Side-chain changes in an antibody Fv against ribosomal protein uL22

The target is large ribosomal subunit protein uL22 from Syntrophus aciditrophicus.

Target sequence: MEAKATAKYIRISPQKARLVVDLIRGKKVDDAREILNYSRKRSGQIVGKVLKSAFANAVQNPNIDEKILFVKEIFVDQGPSMKRWRARAQGRAASIKKRMSHITVILDEK

Starting heavy and light chains, each numbered sequentially: VH: EVQLVESGGGLVQPGGSLRLSCAASEITISNYLMRWVRQAPGKGLEWVSDISLRGHTYYADSVKGRFSISRDNSKNTMYLQMSDLRAEDTAVYYCAREPRRRGEGKAVWGQGTTVTVSS VL: DIQMTQSPASLSASVGDRVTISCQASQDVIWRLNWYQHKPGRAPKLLIFDSNNLQTGVPSRFSGSGSGTHFTLTISSLQPEDIATYYCLQAFGYTSTFGGGTKVEIK

Co-folded model of the target and the binder:
Amino acid sequence: MEAKATAKYIRISPQKARLVVDLIRGKKVDDAREILNYSRKRSGQIVGKVLKSAFANAVQNPNIDEKILFVKEIFVDQGPSMKRWRARAQGRAASIKKRMSHITVILDEK
Amino acid sequence: EVQLVESGGGLVQPGGSLRLSCAASEITISNYLMRWVRQAPGKGLEWVSDISLRGHTYYADSVKGRFSISRDNSKNTMYLQMSDLRAEDTAVYYCAREPRRRGEGKAVWGQGTTVTVSS
Amino acid sequence: DIQMTQSPASLSASVGDRVTISCQASQDVIWRLNWYQHKPGRAPKLLIFDSNNLQTGVPSRFSGSGSGTHFTLTISSLQPEDIATYYCLQAFGYTSTFGGGTKVEIK
Repeated sequence: MEAKATAKYIRISPQKARLVVDLIRGKKVDDAREILNYSRKRSGQIVGKVLKSAFANAVQNPNIDEKILFVKEIFVDQGPSMKRWRARAQGRAASIKKRMSHITVILDEK
Repeated sequence: EVQLVESGGGLVQPGGSLRLSCAASEITISNYLMRWVRQAPGKGLEWVSDISLRGHTYYADSVKGRFSISRDNSKNTMYLQMSDLRAEDTAVYYCAREPRRRGEGKAVWGQGTTVTVSS
Repeated sequence: DIQMTQSPASLSASVGDRVTISCQASQDVIWRLNWYQHKPGRAPKLLIFDSNNLQTGVPSRFSGSGSGTHFTLTISSLQPEDIATYYCLQAFGYTSTFGGGTKVEIK
């Protein structure tokens, strides 16, 4: 009995997102929520929202025991990049890439 | 009509034991999370214990290690085994089944059974 | 354990008044927050489950809102039969926790 949520096109680099995602892989939902609350980083808030969405999907199934849900799988895929322009000392703008992420959380009963 | 009826309350000395029962009719209790809630005289409501549909049990810190929740599916009855009873366990004890989502019907509470722990 | 701070502890209002009761959780409980009405000598009555779902048979003057750590119960037009003590309950973590209650009286 798996429950899943994916947030796509999140303006956070995959590297930054993976640092937080790795902290909660395999944790029970209650423990994962506490870890994310303590994080105080924007990435923790973003992953927390995806976790909440997966939990909401899980509790729609009357056969799931929500108190034993754990993060069975969680991963970050690279999304498209966005270009930004930044001024340079030579009086010219230079492009920089801003990377995006897709974050997936899969919950199951442990 | 769905009903929950508690029984087994009474007067008991400190350190004693009691077993409360919650008999259900017109509902199969193994399909739901079932709950015990108590209210001491002059105090607010206090959650005591849950038993999940998978049979996992959860307890308030104040009763952990002393109380044990269980169910007998053949009798459609939930139990709360209370041991090492203390004065602060004096309360009216309610059993309940509550909806977790739309469409699970109306919440059902028993009438309560009174436990008095006194020397 | 998740602590629930309920306010006010008591209030008095006139019939027809709008009444708002709040609960603050020490940790994010998402939307797993229920509201109960309790009258002496009676079993508690579920009013609202999961923050904003009105239980069957509860008058529409009752409503709930909030998520995360801050939640409110609103009675849009207080009636004499609404004299009771109101409780919130968080139902997210391994344990559940009631707020301290709010006693509502008519002036």

All structures and binding effects described here are predictions from computer-generated interfaces, not measurements.

1. With heavy E104Q, the binder is predicted to grip the target about as well as the starting design, the first incumbent. Glutamate and glutamine both merely graze target Pro62 from CDR-H3, so the charge here seems to matter little. Heavy Arg100 gains a salt bridge to target Glu66 without evident benefit, and the change is not kept.

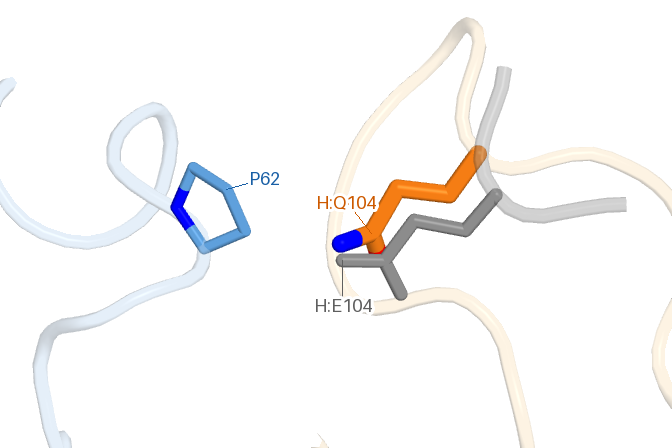
Heavy E104Q beside target Pro62, with the old side chain in gray, the new one in orange and target residues in blue. Only one of the repeated predictions is pictured each time, with dashes for its possible hydrogen bonds; the text follows the consensus of the predictions, so the two can differ.

2. Taken together, light I30Y and R32H appear to disfavor binding in the model. In the incumbent's CDR-L1, Ile30 rests against target Lys52 and Phe55, while Arg32 lies on Phe55 and pairs with target Glu66. A mostly uncharged histidine would probably give up that salt bridge, but the candidate has no reliable pose, and neither change can be singled out. Both are dropped.

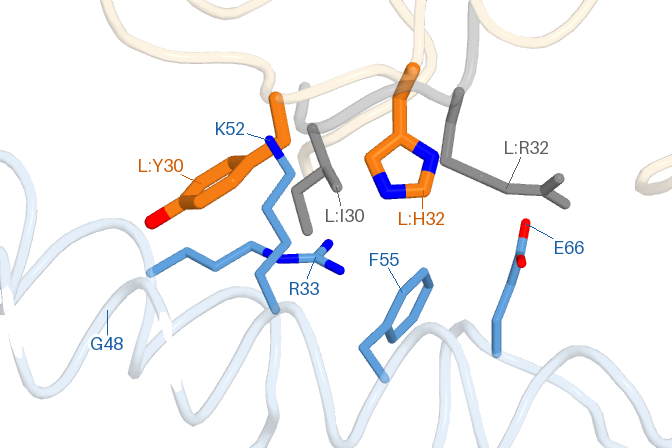
Light I30Y and R32H with target Arg33, Gly48, Lys52, Phe55 and Glu66.

3. In the presence of heavy R100G and light F92Y, predicted binding appears unaffected. Glycine gives up heavy Arg100's hydrogen bonds to the backbone of target Pro62 and Ile64. Light Phe92 touches target Val29, Asp30, Arg33 and Phe55, whereas tyrosine retains only Arg33. New contacts nearby, such as heavy Arg54 bonding to the backbone of target Asp65, may compensate. The incumbent stays.

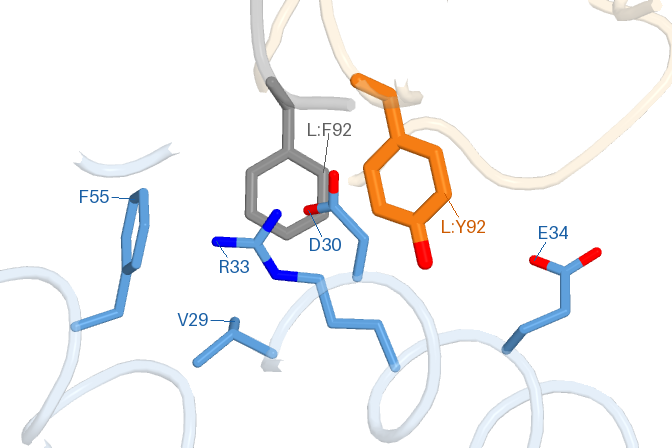
Light F92Y with target Val29, Asp30, Arg33, Glu34 and Phe55.

4. The model says light A91L leaves the interface about as strong as before. Alanine in CDR-L3 only brushes target Glu66, and leucine adds just a glancing approach to target Lys67. The extra hydrophobic bulk apparently finds little to cover, and it is not adopted.

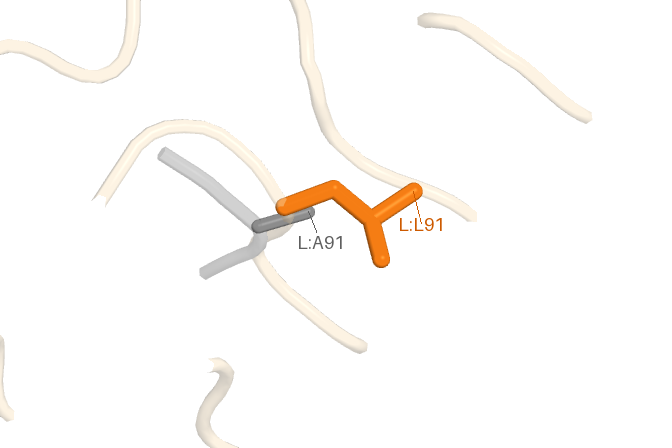
Light A91L, with no target residue close enough to be drawn.

5. Light I30D is expected to lower affinity for the target. Isoleucine lies against target Lys52 and Phe55, while the aspartate candidate cannot be placed with confidence. Although a carboxylate might seem a natural partner for lysine, the result suggests that this site needs nonpolar surface, where a charge would be costly to bury. Ile30 remains.

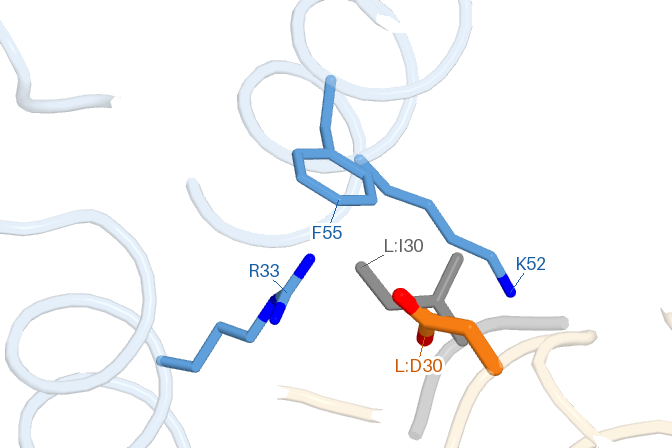
Light I30D with target Arg33, Lys52 and Phe55.

6. With heavy L33V, the predicted grip on the target is about the same. Leucine in CDR-H1 scarcely reaches target Lys67, and the shorter valine makes no consistent contact. Heavy Arg101 also lets go of target Gln60. These contacts seem to contribute little, and the incumbent stands.

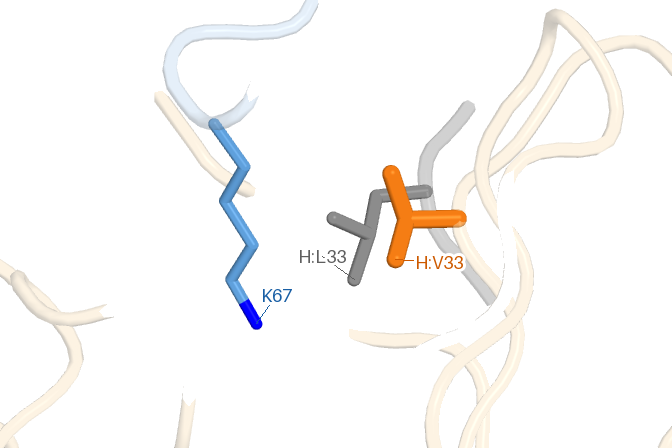
Heavy L33V beside target Lys67.

7. As a pair, heavy L33F and H56Y appear binding-neutral in the prediction. Phenylalanine reaches target Asp65, and tyrosine in CDR-H2 leans on target Ile68 as histidine does. One ring thus replaces another, while the new contact sets a nonpolar group against an acidic residue, which probably earns little. Neither change is retained.

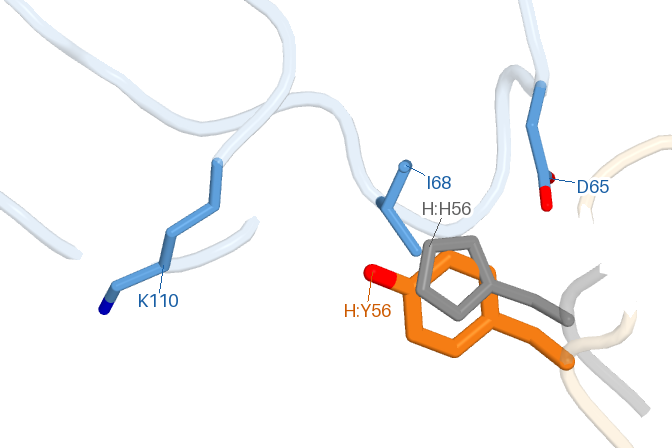
Heavy H56Y with target Asp65, Ile68 and Lys110.

8. In the presence of heavy R54M and R101E, modelled binding appears diminished. In the incumbent, Arg54 pairs with target Glu109 and bonds to the backbone of target Asn63, while Arg101 in CDR-H3 engages target Gln60 and Pro62. Removing one positive charge and reversing another plausibly suits this acidic region poorly. No dependable pose emerges to show which change matters, and both are discarded.

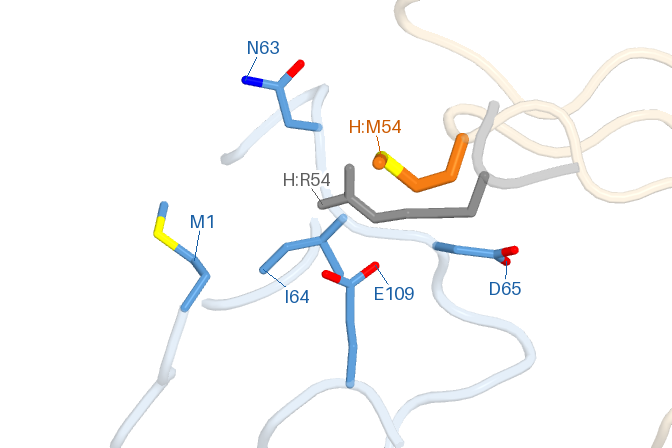
Heavy R54M with target Met1, Asn63, Ile64, Asp65 and Glu109.

9. The model says light Y94E strengthens the interface. Tyrosine in CDR-L3 lies against target Lys28 and Asp30 and makes a backbone hydrogen bond with target Lys67. Glutamate exchanges these contacts for a salt bridge to Lys28. The charge pairing apparently outweighs them, even though light Ile30 also slips off target Phe55. This candidate becomes the incumbent.

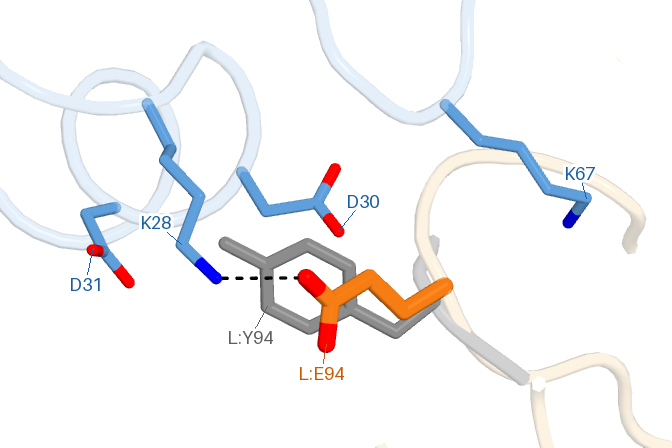
Light Y94E with target Lys28, Asp30, Asp31 and Lys67.

10. Heavy L53M is expected to leave affinity essentially intact. In the incumbent's CDR-H2, leucine skims target Pro62 and Asp65. Methionine passes loosely along the loop from Pro62 to Asp65, so one flexible nonpolar side chain seems as useful as the other. Leucine is retained.

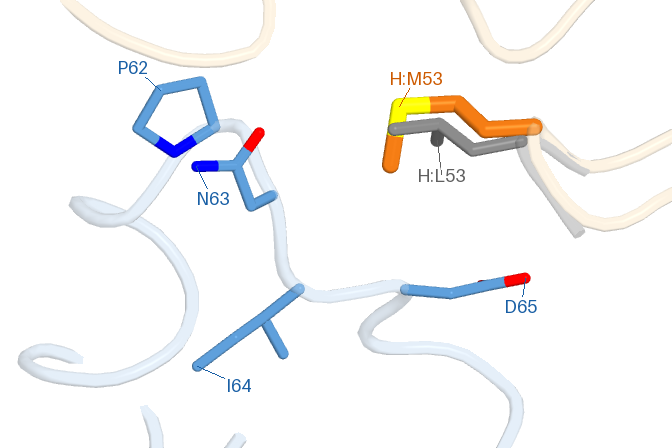
Heavy L53M with target Pro62, Asn63, Ile64 and Asp65.

11. With heavy H56E and Y58R, the binder is predicted to grip the target far worse. The incumbent's His56 and Tyr58 lay their rings against target Ile68 and Lys67, respectively. The changes could bring like charges together, glutamate near target Asp65 and arginine near Lys67, but the candidate's pose is too uncertain to confirm this. The pair is rejected.

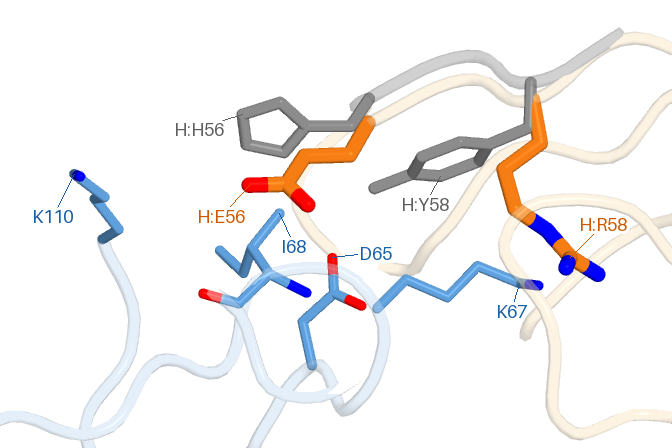
Heavy H56E and Y58R, overlaid on the incumbent's pose, with target Asp65, Lys67, Ile68 and Lys110.

12. Taken on its own, heavy Y58R appears binding-neutral in the model. Arginine replaces the ring's contact with a positive charge near target Lys67, and the salt bridges from heavy Asp50 to Lys67 and from light Glu94 to target Lys28 disappear. New backbone hydrogen bonds between heavy residues 53 and 54 and target Asp65 may offset this. The previous loss therefore points to H56E, alone or in combination. Tyr58 stays.

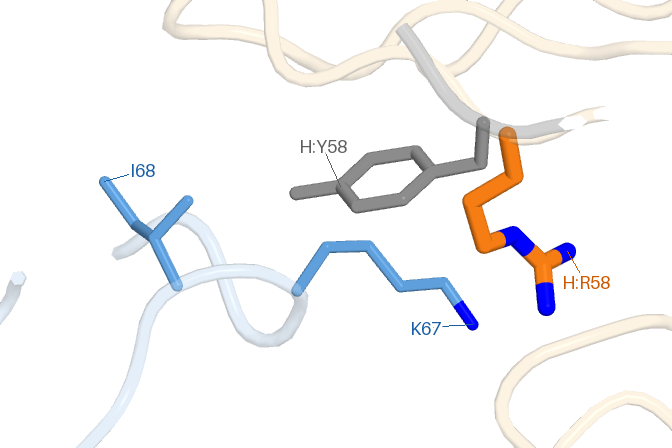
Heavy Y58R with target Lys67 and Ile68.

13. In the presence of light I30W, predicted binding appears greatly enhanced. The incumbent's isoleucine touches only target Lys52, whereas tryptophan spreads across target Val29, Arg33, Leu51, Lys52 and Phe55. The broad indole ring probably fills a hydrophobic patch on these helices, bordered by the aliphatic stems of arginine and lysine. The candidate, which also carries Y94E, is the new incumbent.

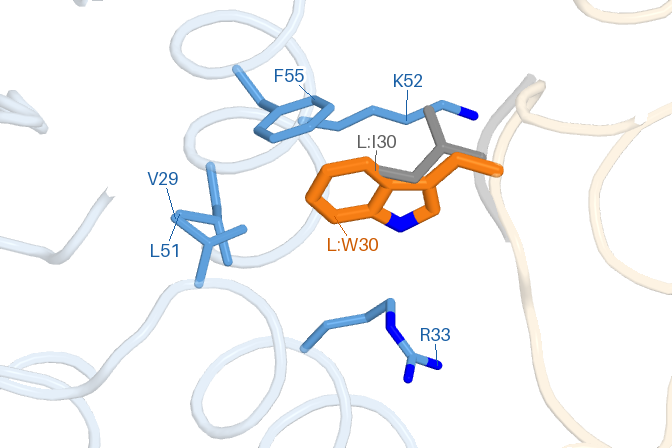
Light I30W with target Val29, Arg33, Leu51, Lys52 and Phe55.

14. The model says heavy L53R with light W30I greatly weakens the interface. Arginine, like leucine, only skirts the target loop around Pro62 and Asp65. Isoleucine holds target Lys52 and Phe55 but loses Val29, Arg33 and Leu51. Since this undoes the preceding large gain, losing tryptophan is the likely cause, though arginine's share is unknown. The incumbent is unchanged.

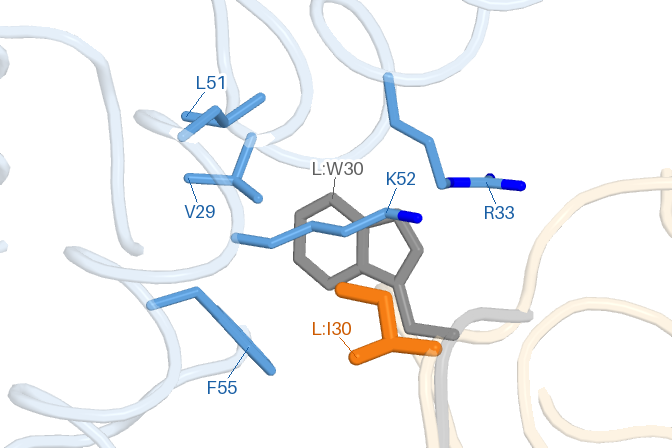
Light W30I with target Val29, Arg33, Leu51, Lys52 and Phe55.

15. Heavy L53H and light G93M are together expected to raise affinity. Where leucine makes only faint contact, histidine hydrogen-bonds to the backbone of target Pro62 and rests on Asp65. Methionine in CDR-L3 keeps glycine's backbone hydrogen bond with target Lys67 and adds packing against target Val29, Asp30, Phe55 and Lys67. Heavy His56 and Tyr58 also gain hydrogen bonds to Asp65. Either change could be responsible, and both enter the incumbent.

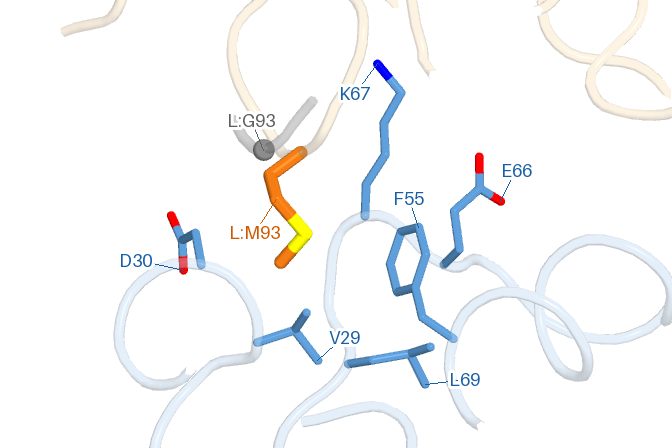
Light G93M with target Val29, Asp30, Phe55, Glu66, Lys67 and Leu69.

16. With light M93F, the predicted grip on the target is worse. Phenylalanine preserves the backbone hydrogen bond with target Lys67, but its side chain meets only target Asp30, giving up Val29, Phe55 and Lys67. A flexible methionine seems able to follow a surface that the rigid ring cannot. Met93 is kept.

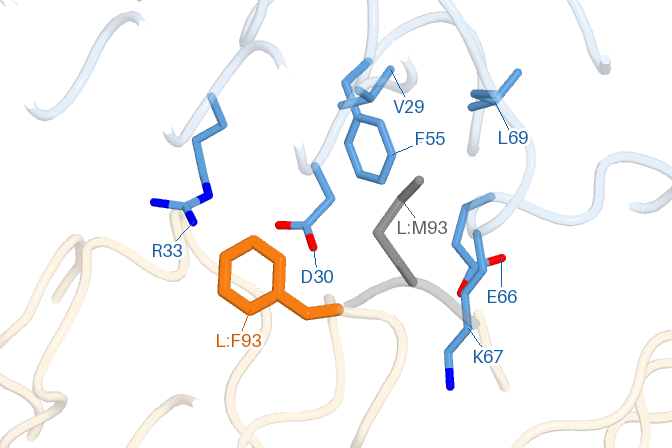
Light M93F with target Val29, Asp30, Arg33, Phe55, Glu66, Lys67 and Leu69.

17. Taken on its own, heavy R54I is computed to be roughly binding-neutral. Isoleucine keeps contact with target Asp65 but loses arginine's salt bridge to target Glu109 and its hydrogen bond to the Asn63 backbone. Those bonds seem dispensable here, which hints that R101E mattered in candidate 8, although the substitution and background differ. The incumbent stays.

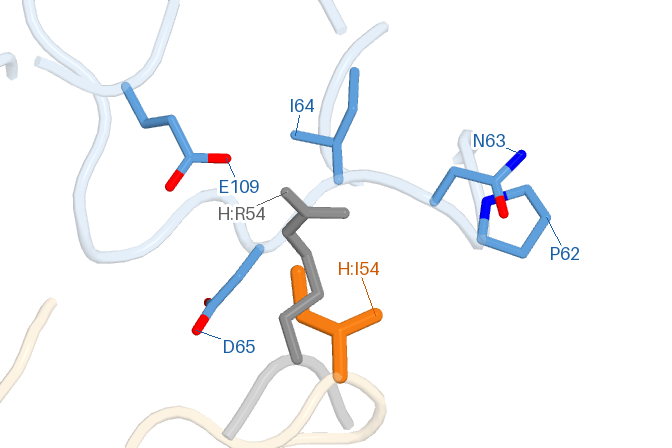
Heavy R54I with target Pro62, Asn63, Ile64, Asp65 and Glu109.

The best design is candidate 15, carrying heavy L53H and light I30W, G93M and Y94E. It has a confidently modelled interface and is predicted to bind far better than the starting design.

Final sequences: VH: EVQLVESGGGLVQPGGSLRLSCAASEITISNYLMRWVRQAPGKGLEWVSDISHRGHTYYADSVKGRFSISRDNSKNTMYLQMSDLRAEDTAVYYCAREPRRRGEGKAVWGQGTTVTVSS VL: DIQMTQSPASLSASVGDRVTISCQASQDVWWRLNWYQHKPGRAPKLLIFDSNNLQTGVPSRFSGSGSGTHFTLTISSLQPEDIATYYCLQAFMETSTFGGGTKVEIK

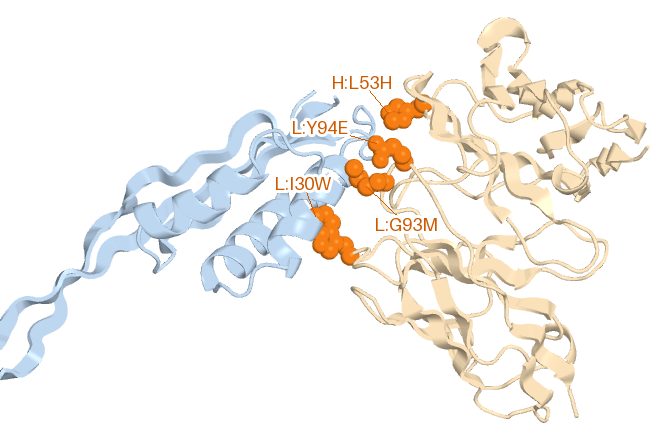
The final complex, with the target in pale blue, the binder in pale orange and the side chains that differ from the start as orange spheres.

The predictions favor, above all, a light chain that covers the helical patch around target Val29, Leu51 and Phe55. They prefer tryptophan at light 30, flexible methionine over phenylalanine at light 93, and glutamate at light 94 to pair with target Lys28. Light Trp31, Arg32 and Phe92 complete the packing around Phe55, although their separate contributions are untested.

On the heavy chain, the favored design meets the target loop from Pro62 to Ile68 with polar side chains: His53 bonds to its backbone, Ser52, His56 and Tyr58 bond to Asp65, and Asp50 pairs with Lys67. Heavy 33, 54, 58 and 104 and light 91 tolerate the single changes tried without predicted gain. The predictions argue against a smaller or acidic side chain at light 30. Less certainly, because the changes come in pairs, they also disfavor glutamate at heavy 56 or 101 and the combination of light Tyr30 with His32.